Antibody side chains against a putative pre-16S rRNA nuclease

A tryptophan on a helix marked the binding site on this target, a putative pre-16S rRNA nuclease from Gammaproteobacteria. Beside it, strands presented leucine, valine, glutamine and arginine side chains, mixing nonpolar surface with hydrogen-bonding groups and charge.

Target sequence: MAALRLLLGIDYGTKQIGVAVGQAITGQARELCTLKAQNGVPDWDKVQALINEWKPDAIVVGLPLNMDGTPSDMSARAEKFSRKLNGRFGVTVYTHDERLTTFEAKGERMARGGQKGSYRDNPVDAIAAALLLQGWLDEHPELLNV

Starting antibody Fv: VH: QVQLQESGPGLVKPSETLSLTCTVSGFSVSDHFSHWVRQAPGKGLEWLGVIYNSENTFYNTPFTSRLTISVDTSKNQFSLKLSSVTAADTAVYYCARDDFFPLDHWGQGTLVTVSS VL: EIVLTQSPDFQSVTPKEKVTITCRASQSVTPLLHWYQQKPDQSPKLLIKHGSTLESGIPSRFSGSGSGTDFTLTINSLEAEDAATYYCQQSLDISQTFGQGTKLEIK

Predicted structure:
């Protein structure tokens, strides 16, 4: 019954794409890297390499909706990107409403500087990906080991 | 440069509590998951538990009633307490850092002998 | 609990030969299977992470392969300094486990 064990989180942008990794059983997300993009198109070989290494059970893409819950220009682009991920790689993709991320939570994670291990691309976008993936995991406590 | 160093008494009497501290440098304990692993003389590696996000812990099942792992972020340290020890708890104890799941850096280890 | 069983327990090997060590898991651990080397009186040292990714600073004669429940550590052209005990480890489950170890000695 542990169908979801590892996930990737994606903070989609037209110039940069933030990536995080999460483990369902611990309920924790970690900043992983940032991918460059040109007009919203990443190097798909680098995306494939991440999927090959991490073999995620699913990917969570953040949706930057307007505060009233209506689609924004960027949320529409993020939904289109989600469909491309599913179509190219056959990985289940969830979307996550980013309106729940508070200024204080973002500030706290930025102050810690993120994880500094062997993955050295810890810019703002990787932290944003970790925050949205953390939010998704927090909404799915049934995945925790207890 | 990432370093971990175990410290604590090398001799503990049966039924008492084994207490060890891992002092880390080159990274913050709050930025990584922190693990304890032990190795009885001539035996393999045995995972004891992990602490993460400064307060969340998971312990290997045989140790859940006896093991406490804690962290002191102000001192950049994490600690192990194992209560009610017996001779079977004699081992080299290692602290280790998790880097995206594998244990990429380990302390040098400290031998703890449980003897009268 | 996920049990990891290594084969062989012990192997006496000749320098420059190819060495293969296997790790079988009681259930899938992909991709969180890692390999460590432990020399006498030393701490374990990470060799291979995430099944097949070589850790920085580790010689290219070491490689990892496999997925699901079956994983292999390969030492291509063994050197004398590779005499050690090798462990696999899974970190996919909350209760992390190590294999029992494989000791390599040089003939």
């Amino acid at each position: 019954m542990a169908a979801l064990r590892l996930l990737l989180g994606i903070d989609y942008g037209t110039k940069q794409i933030g990536v995080a990794v999460g483990q369902a059983i611990t309920g924790q997300a970690r900043e992983l890297c940032t991918l460059k993009a040109q007009n919203g198109v990443p190097d798909w070989d680098k995306v494939q390499a991440l999927i090959n290494e991490w073999k995620p059970d699913a990917i969570v893409v953040g949706l930057p909706l307007n505060m009233d819950g209506t689609p924004s220009d960027m949320s529409a682009r993020a939904e289109k990107f989600s469909r491309k991920l599913n179509g190219r790689f056959g990985v289940t993709v969830y979307t996550h409403d980013e309106r729940l991320t508070t200024f204080e939570a973002k500030g706290e994670r930025m102050a810690r500087g993120g994880q500094k291990g062997s993955y050295r691309d810890n810019p703002v976008d990787a932290i944003a990906a970790a925050l949205l993936l953390q939010g998704w995991l927090d909404e799915h406590p049934e995945l925790l080991n207890v | 440069q990432v370093q971990l160093q175990e410290s604590g008494p090398g001799l503990v009497k049966p039924s008492e509590t084994l207490s060890l501290t891992c002092t880390v440098s080159g990274f913050s304990v709050s930025d990584h998951f922190s693990h304890w692993v032990r190795q009885a003389p001539g035996k393999g590696l045995e995972w004891l538990g992990v602490i993460y996000n400064s307060e969340n812990t998971f312990y290997n099942t045989p140790f859940t009633s006896r093991l406490t792992i804690s962290v002191d972020t102000s001192k950049n340290q994490f600690s192990l307490k194992l209560s009610s020890v017996t001779a079977a708890d004699t081992a080299v104890y290692y602290c280790a850092r998790d880097d995206f799941f594998p244990l990429d850096h380990w302390g040098q280890g400290t031998l703890v002998t449980v003897s009268s | 609990e996920i049990v990891l069983t290594q084969s062989p327990d012990f192997q006496s090997v000749t320098p420059k030969e190819k060495v293969t060590i296997t790790c079988r898991a009681s259930q899938s651990v992909t991709p969180l299977l890692h390999w460590y080397q432990q020399k006498p009186d030393q701490s374990p040292k990470l060799l291979i992470k995430h099944g097949s990714t070589l850790e920085s600073g580790i010689p290219s004669r070491f490689s990892g392969s496999g997925s699901g429940t079956d994983f292999t550590l390969t030492i291509n052209s063994l050197e004398a300094e590779d005499a050690a005990t090798y462990y696999c480890q899974q970190s996919l489950d909350i209760s992390q486990t190590f294999g029992q170890g494989t000791k390599l000695e040089i003939k």

Residues are numbered sequentially along each chain, not by an antibody convention. Nothing here was measured: the structures and binding effects were computed, and are at best plausible estimates.

1. The first candidate combined heavy-chain F33Y and Y52H. In the starting design, F33 lay against target Q28 and R30, and Y52 against target T26 and Q28. The pair came out far ahead in the prediction and became the working design. Y33 kept only the R30 contact and H52 had no steady partner, while heavy-chain D31 gained a salt bridge and a backbone hydrogen bond with target K116. The benefit may have come from repositioned loops, although neither mutation could be credited alone.

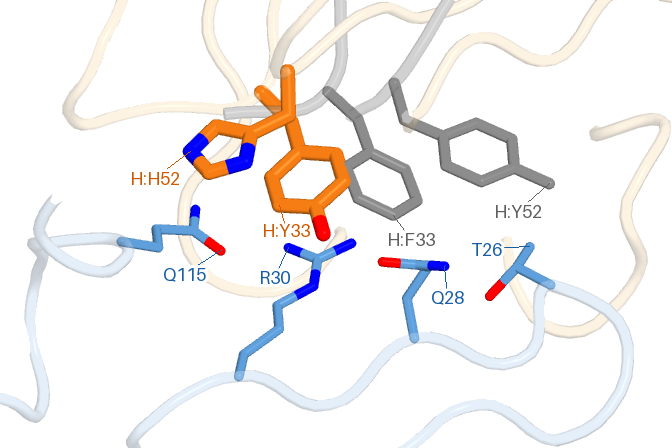
Heavy-chain F33Y and Y52H near target T26, Q28 and R30, with old side chains gray, new ones orange and target residues blue. Only one of the repeated predictions is pictured each time, with dashes for its possible hydrogen bonds; the text goes by what most predictions agree on, which may be fewer bonds.

2. Heavy-chain F100E was paired with light-chain T30W. F100 had nestled among target R30, E31, L32, W54, Q115 and Y119, while T30 met target K55. The mutations were predicted to diminish binding greatly, and no reliable binding pose emerged. A carboxylate may have been costly to bury beside the target's leucine and aromatic rings, or the new tryptophan may have been too bulky.

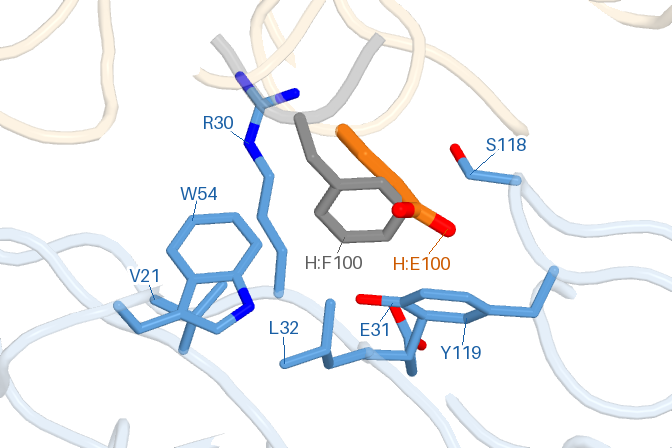
Heavy-chain F100E among target R30, E31, L32, W54 and Y119.

3. Heavy-chain H32Q and Y33N changed neighbors: H32 had grazed target Q115, K116 and G117, and Y33 had rested on target R30. This candidate came out behind in the prediction. Q32 hydrogen-bonded to R30 and heavy-chain H52 reached target T26 and Q28, but N33 made only glancing contact, and heavy-chain D31 lost both bonds to K116. The new contacts apparently did not repay those losses.

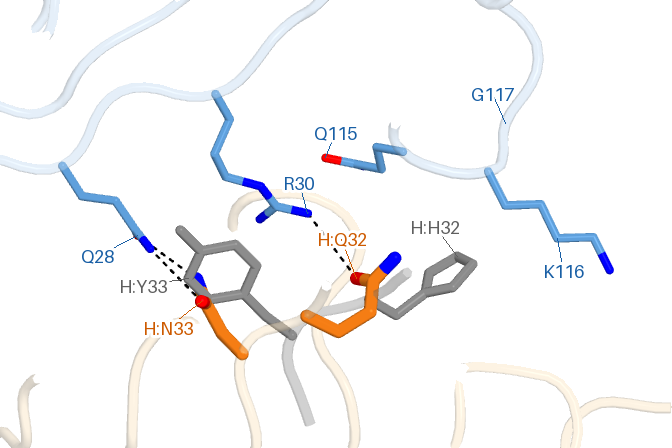
Heavy-chain H32Q and Y33N with target Q28, R30 and K116.

4. In light-chain P31I and I94W, the proline being replaced had sat against target L6 and W54, and the isoleucine against target I25. The combination was predicted to be severely damaging, and the antibody could not be placed with confidence. Both new side chains were hydrophobic but larger, so crowding was a plausible cause, as was losing the proline's restraint on its loop.

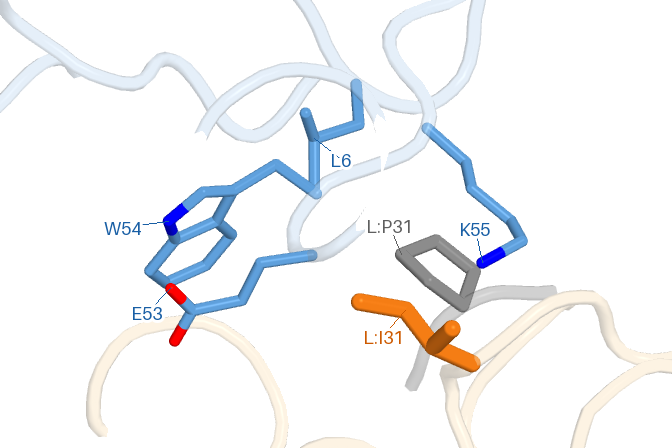
Light-chain P31I beside target L6, E53, W54 and K55.

5. Heavy-chain D31Q came with light-chain L92E. D31 had held target K116 through both charge and backbone, while L92 touched target R5 and made a backbone hydrogen bond to target Q23. The pair was predicted to be tolerated, with little net change, and was not carried forward. Q31 kept the backbone bond but lost the salt bridge. E92 added a salt bridge to R5, which lost its hydrogen bond to light-chain S28. Gains and losses may have cancelled.

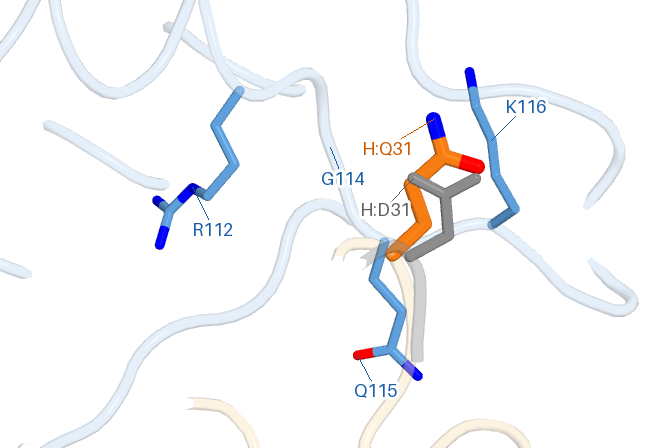
Heavy-chain D31Q near target R112, Q115 and K116.

6. Heavy-chain F58T and F101L removed two rings. F58 had covered target T26 and Q28, and F101 had contacted target V21, Q23, R30 and W54. The prediction put this candidate far behind, with no dependable pose. The smaller side chains probably could not cover the same surface, though the cost of each remained unknown.

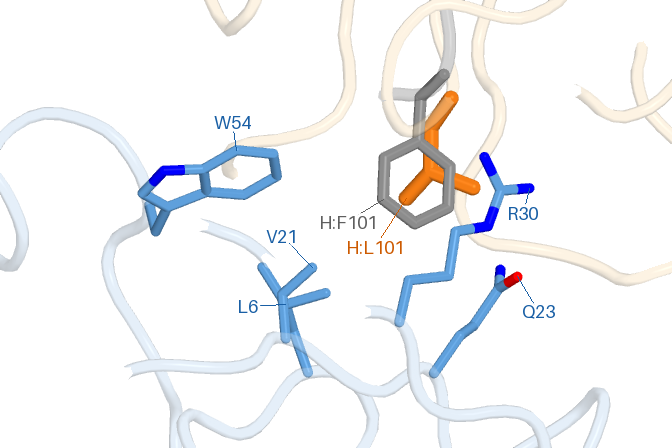
Heavy-chain F101L among target V21, Q23, R30 and W54.

7. Two aspartates changed in heavy-chain D31E and light-chain D93N. D31 had bonded to target K116, whereas D93 only brushed target Q23 and I25. Predicted binding diminished sharply. E31 still touched K116 but made neither the salt bridge nor the backbone bond, and N93 stayed peripheral. Glutamate's extra length may have spoiled the geometry despite preserving the charge, but the contacts did not fully explain so large a drop.

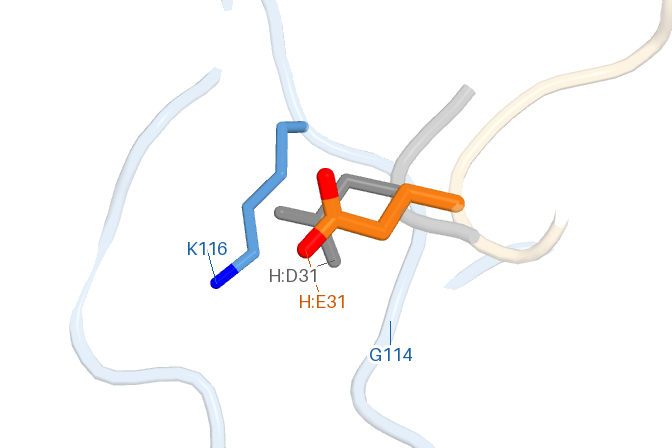
Heavy-chain D31E with target G114 and K116.

8. Heavy-chain D31S and Y33F altered the partners of target K116 and R30, respectively. In the prediction, the candidate fell behind the working design. F33 still lay on R30, but S31 scarcely reached K116, and light-chain H50 lost a hydrogen bond to target Y119. Losing the bonds to K116 was a likely cost, although the missing tyrosine hydroxyl could also have mattered.

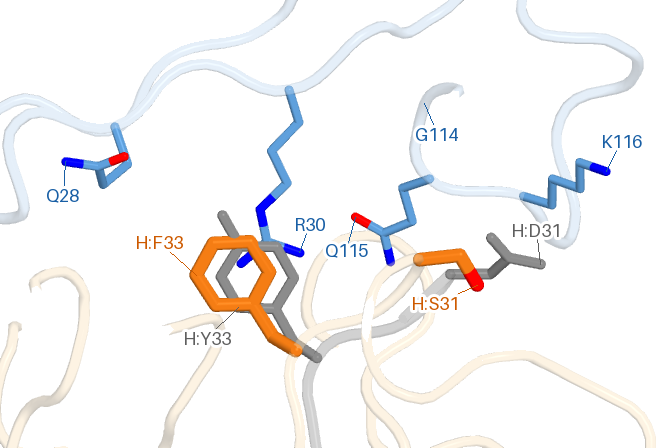
Heavy-chain D31S and Y33F near target Q28, R30 and K116.

9. Heavy-chain F100Y added a hydroxyl to the ring beside target L32, W54 and Y119, and light-chain L92R replaced the leucine touching target R5. Together they were predicted to be highly damaging. No trustworthy pose was available to show why. The hydroxyl might have lacked room, or the new arginine might have been repelled by R5.

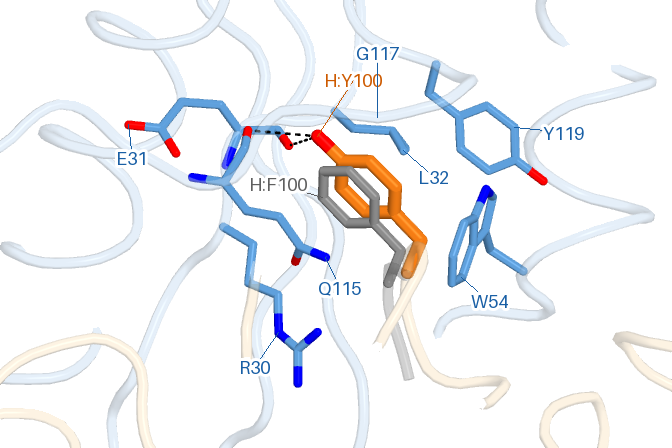
Heavy-chain F100Y among target R30, L32, W54 and Y119.

10. Heavy-chain D99Q accompanied light-chain P31Y. D99 had hydrogen-bonded to the side chain and backbone of target S118, and P31 had fitted against target L6 and W54. The candidate came out far behind in the prediction and had no settled orientation. Glutamine may have disrupted the bonds to the serine, while tyrosine may have overfilled the proline's space.

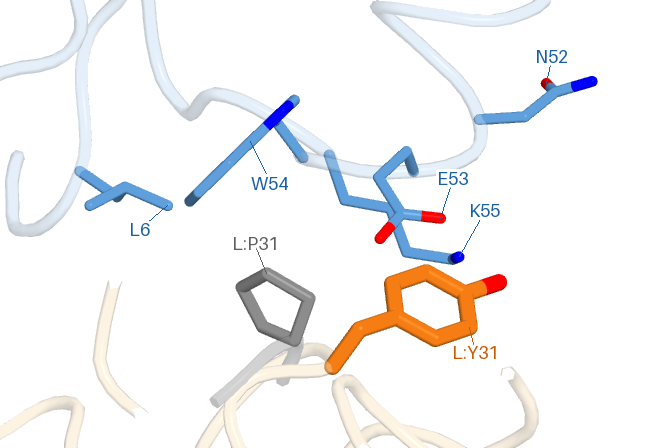
Light-chain P31Y, overlaid on the earlier design's pose, near target L6 and W54.

11. Heavy-chain Y33A trimmed the side chain lying on target R30, while light-chain P31F put an aromatic ring where proline had met target L6 and W54. A large loss of binding was predicted, and the complex was too uncertain to interpret. With candidates 4 and 10, this suggested that light-chain position 31 suited a compact residue, although it never changed alone.

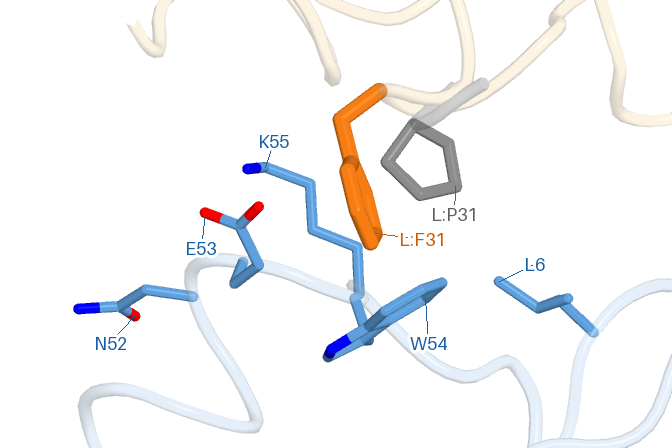
Light-chain P31F, placed on the earlier design's pose, beside target L6 and W54.

12. Light-chain T30V and D93P replaced a threonine touching target K55 and an aspartate skimming target Q23 and I25. These mutations were predicted to diminish binding severely, leaving no credible pose. Valine resembles threonine in shape but lacks its hydroxyl, and proline restricts the backbone. The latter may have distorted the loop through which light-chain S91 and L92 hydrogen-bonded to Q23.

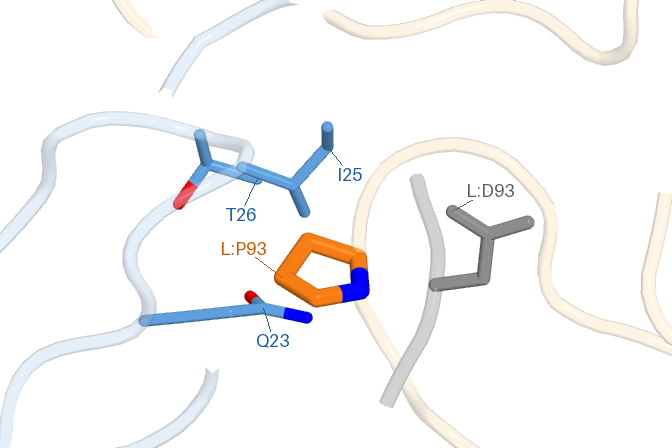
Light-chain D93P, superimposed on the earlier design's pose, with target Q23, I25 and T26.

13. Heavy-chain Y33G and F101Y changed two rings that touched target R30, with F101 also reaching target V21, Q23 and W54. The pair was predicted to be damaging. G33 had no steady contact, Y101 retained only Q23 and W54, and heavy-chain D31 lost its backbone bond to target K116. Arginine packs well against aromatic faces, so uncovering R30 probably contributed.

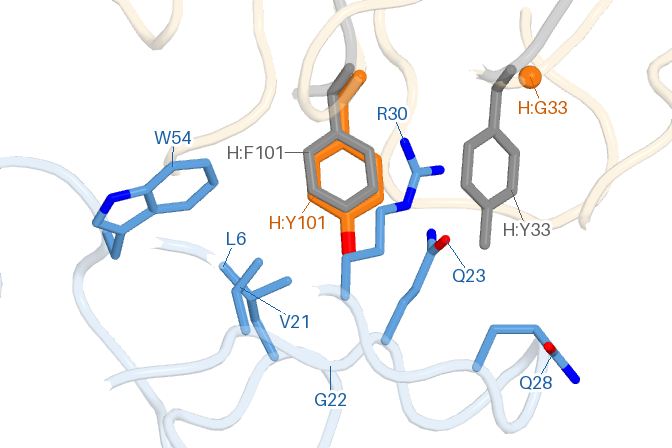
Heavy-chain F101Y and Y33G with target V21, Q23, R30 and W54.

14. Heavy-chain S54G and F100L changed a serine with no steady target contact and the ring surrounded by target R30, E31, L32, W54, Q115 and Y119. They were predicted to boost binding, and both entered the working design. L100 retained R30, L32, W54 and Y119, while heavy-chain H52 took over from heavy-chain N56 against target Q28. Leucine apparently supplied enough nonpolar surface without a ring, and glycine may have eased a turn in its loop. Their contributions were not separated.

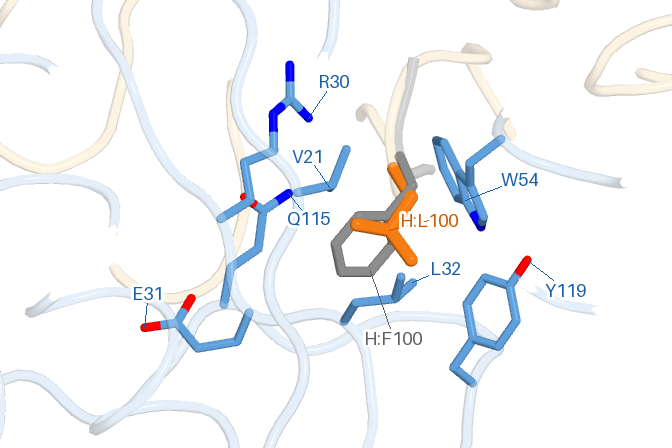
Heavy-chain F100L among target R30, L32, W54 and Y119.

15. Heavy-chain H32G was combined with light-chain S95P. H32 had lightly touched target Q115, K116 and G117, and S95 had no steady partner. This candidate came out ahead in the prediction and became the working design. Neither new residue held a target contact, but light-chain I94 now reached target T26. The contacts explained little; glycine's freedom or proline's rigidity may have favored a better-fitting loop shape.

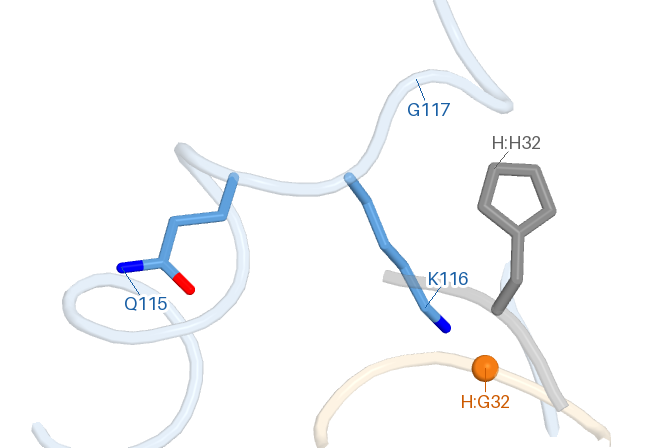
Heavy-chain H32G near target Q115, K116 and G117.

16. Heavy-chain Y33R and light-chain D93K introduced positive charges. Y33 had leaned on target R30, and D93 had lain at the fringe of target R5, Q23 and I25. The change was predicted to be very damaging, and no convincing complex resulted. Repulsion from the two target arginines was a reasonable explanation, alongside loss of the tyrosine ring.

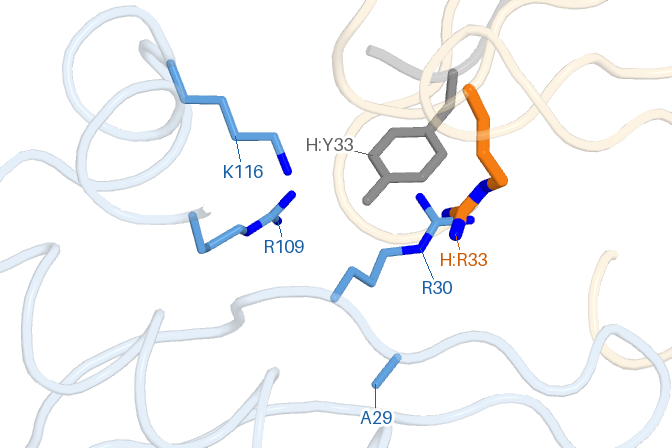
Heavy-chain Y33R, overlaid on the earlier design's pose, near target R30, R109 and K116.

17. Heavy-chain F58D and F101L replaced, respectively, the ring on target T26 and Q28 and the ring spanning target V21, Q23, R30 and W54. The candidate came out behind in the prediction. D58 only grazed T26 and L101 kept only R30, although heavy-chain N56 gained a hydrogen bond to Q28. As in candidate 6, reduced packing was the likely cost.

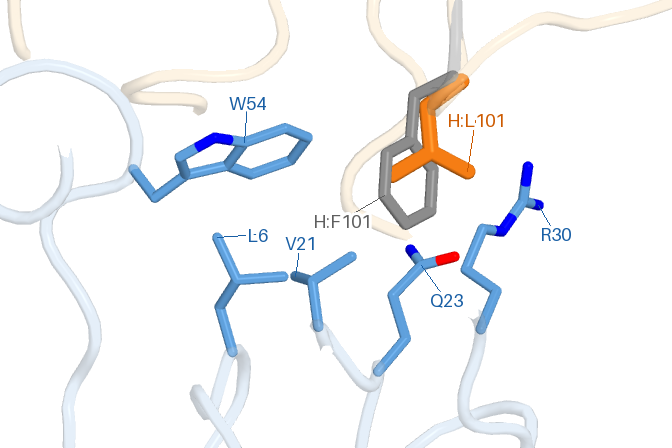
Heavy-chain F101L with target V21, Q23, R30 and W54.

Candidate 15 was the best overall, far ahead of the start in the prediction and with a confidently modelled interface. It carried heavy-chain H32G, F33Y, Y52H, S54G and F100L, plus light-chain S95P.

Final antibody Fv: VH: QVQLQESGPGLVKPSETLSLTCTVSGFSVSDGYSHWVRQAPGKGLEWLGVIHNGENTFYNTPFTSRLTISVDTSKNQFSLKLSSVTAADTAVYYCARDDLFPLDHWGQGTLVTVSS VL: EIVLTQSPDFQSVTPKEKVTITCRASQSVTPLLHWYQQKPDQSPKLLIKHGSTLESGIPSRFSGSGSGTDFTLTINSLEAEDAATYYCQQSLDIPQTFGQGTKLEIK

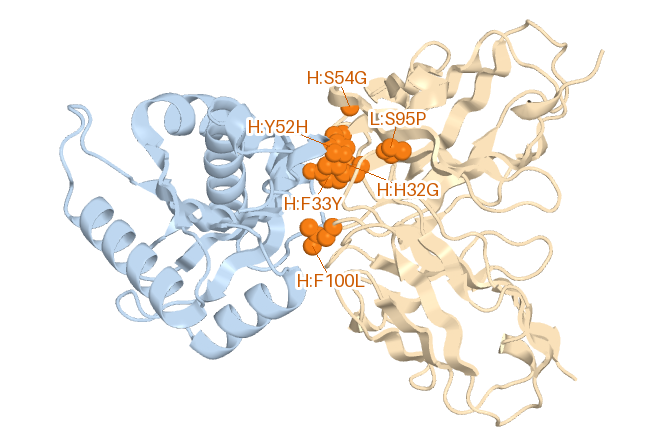
The final complex, with the target pale blue, the antibody pale orange and side chains that differ from the start as orange spheres.

Because mutations came in pairs, preferences at single positions remained inferences. Around target W54, the predictions favored nonpolar side chains of particular sizes: leucine at heavy-chain 100, phenylalanine at heavy-chain 101 and compact proline at light-chain 31. Target R30 was best served by the rings of heavy-chain Y33 and F101, together with a salt bridge from heavy-chain D98, which was never varied. Heavy-chain H52 and F58 covered target T26 and Q28, while the backbone of light-chain S91 and L92 held target Q23.

At the edges, the predictions favored a design with glycines at heavy-chain 32 and 54, proline at light-chain 95, and aspartates at light-chain 93 and heavy-chain 31. That last residue lay against target R112 rather than K116 in the final model. They disfavored candidates with charge or a hydroxyl at heavy-chain 100, bulk at light-chain 31, positive charge facing target R5 or R30, or rings removed from heavy-chain 33, 58 and 101.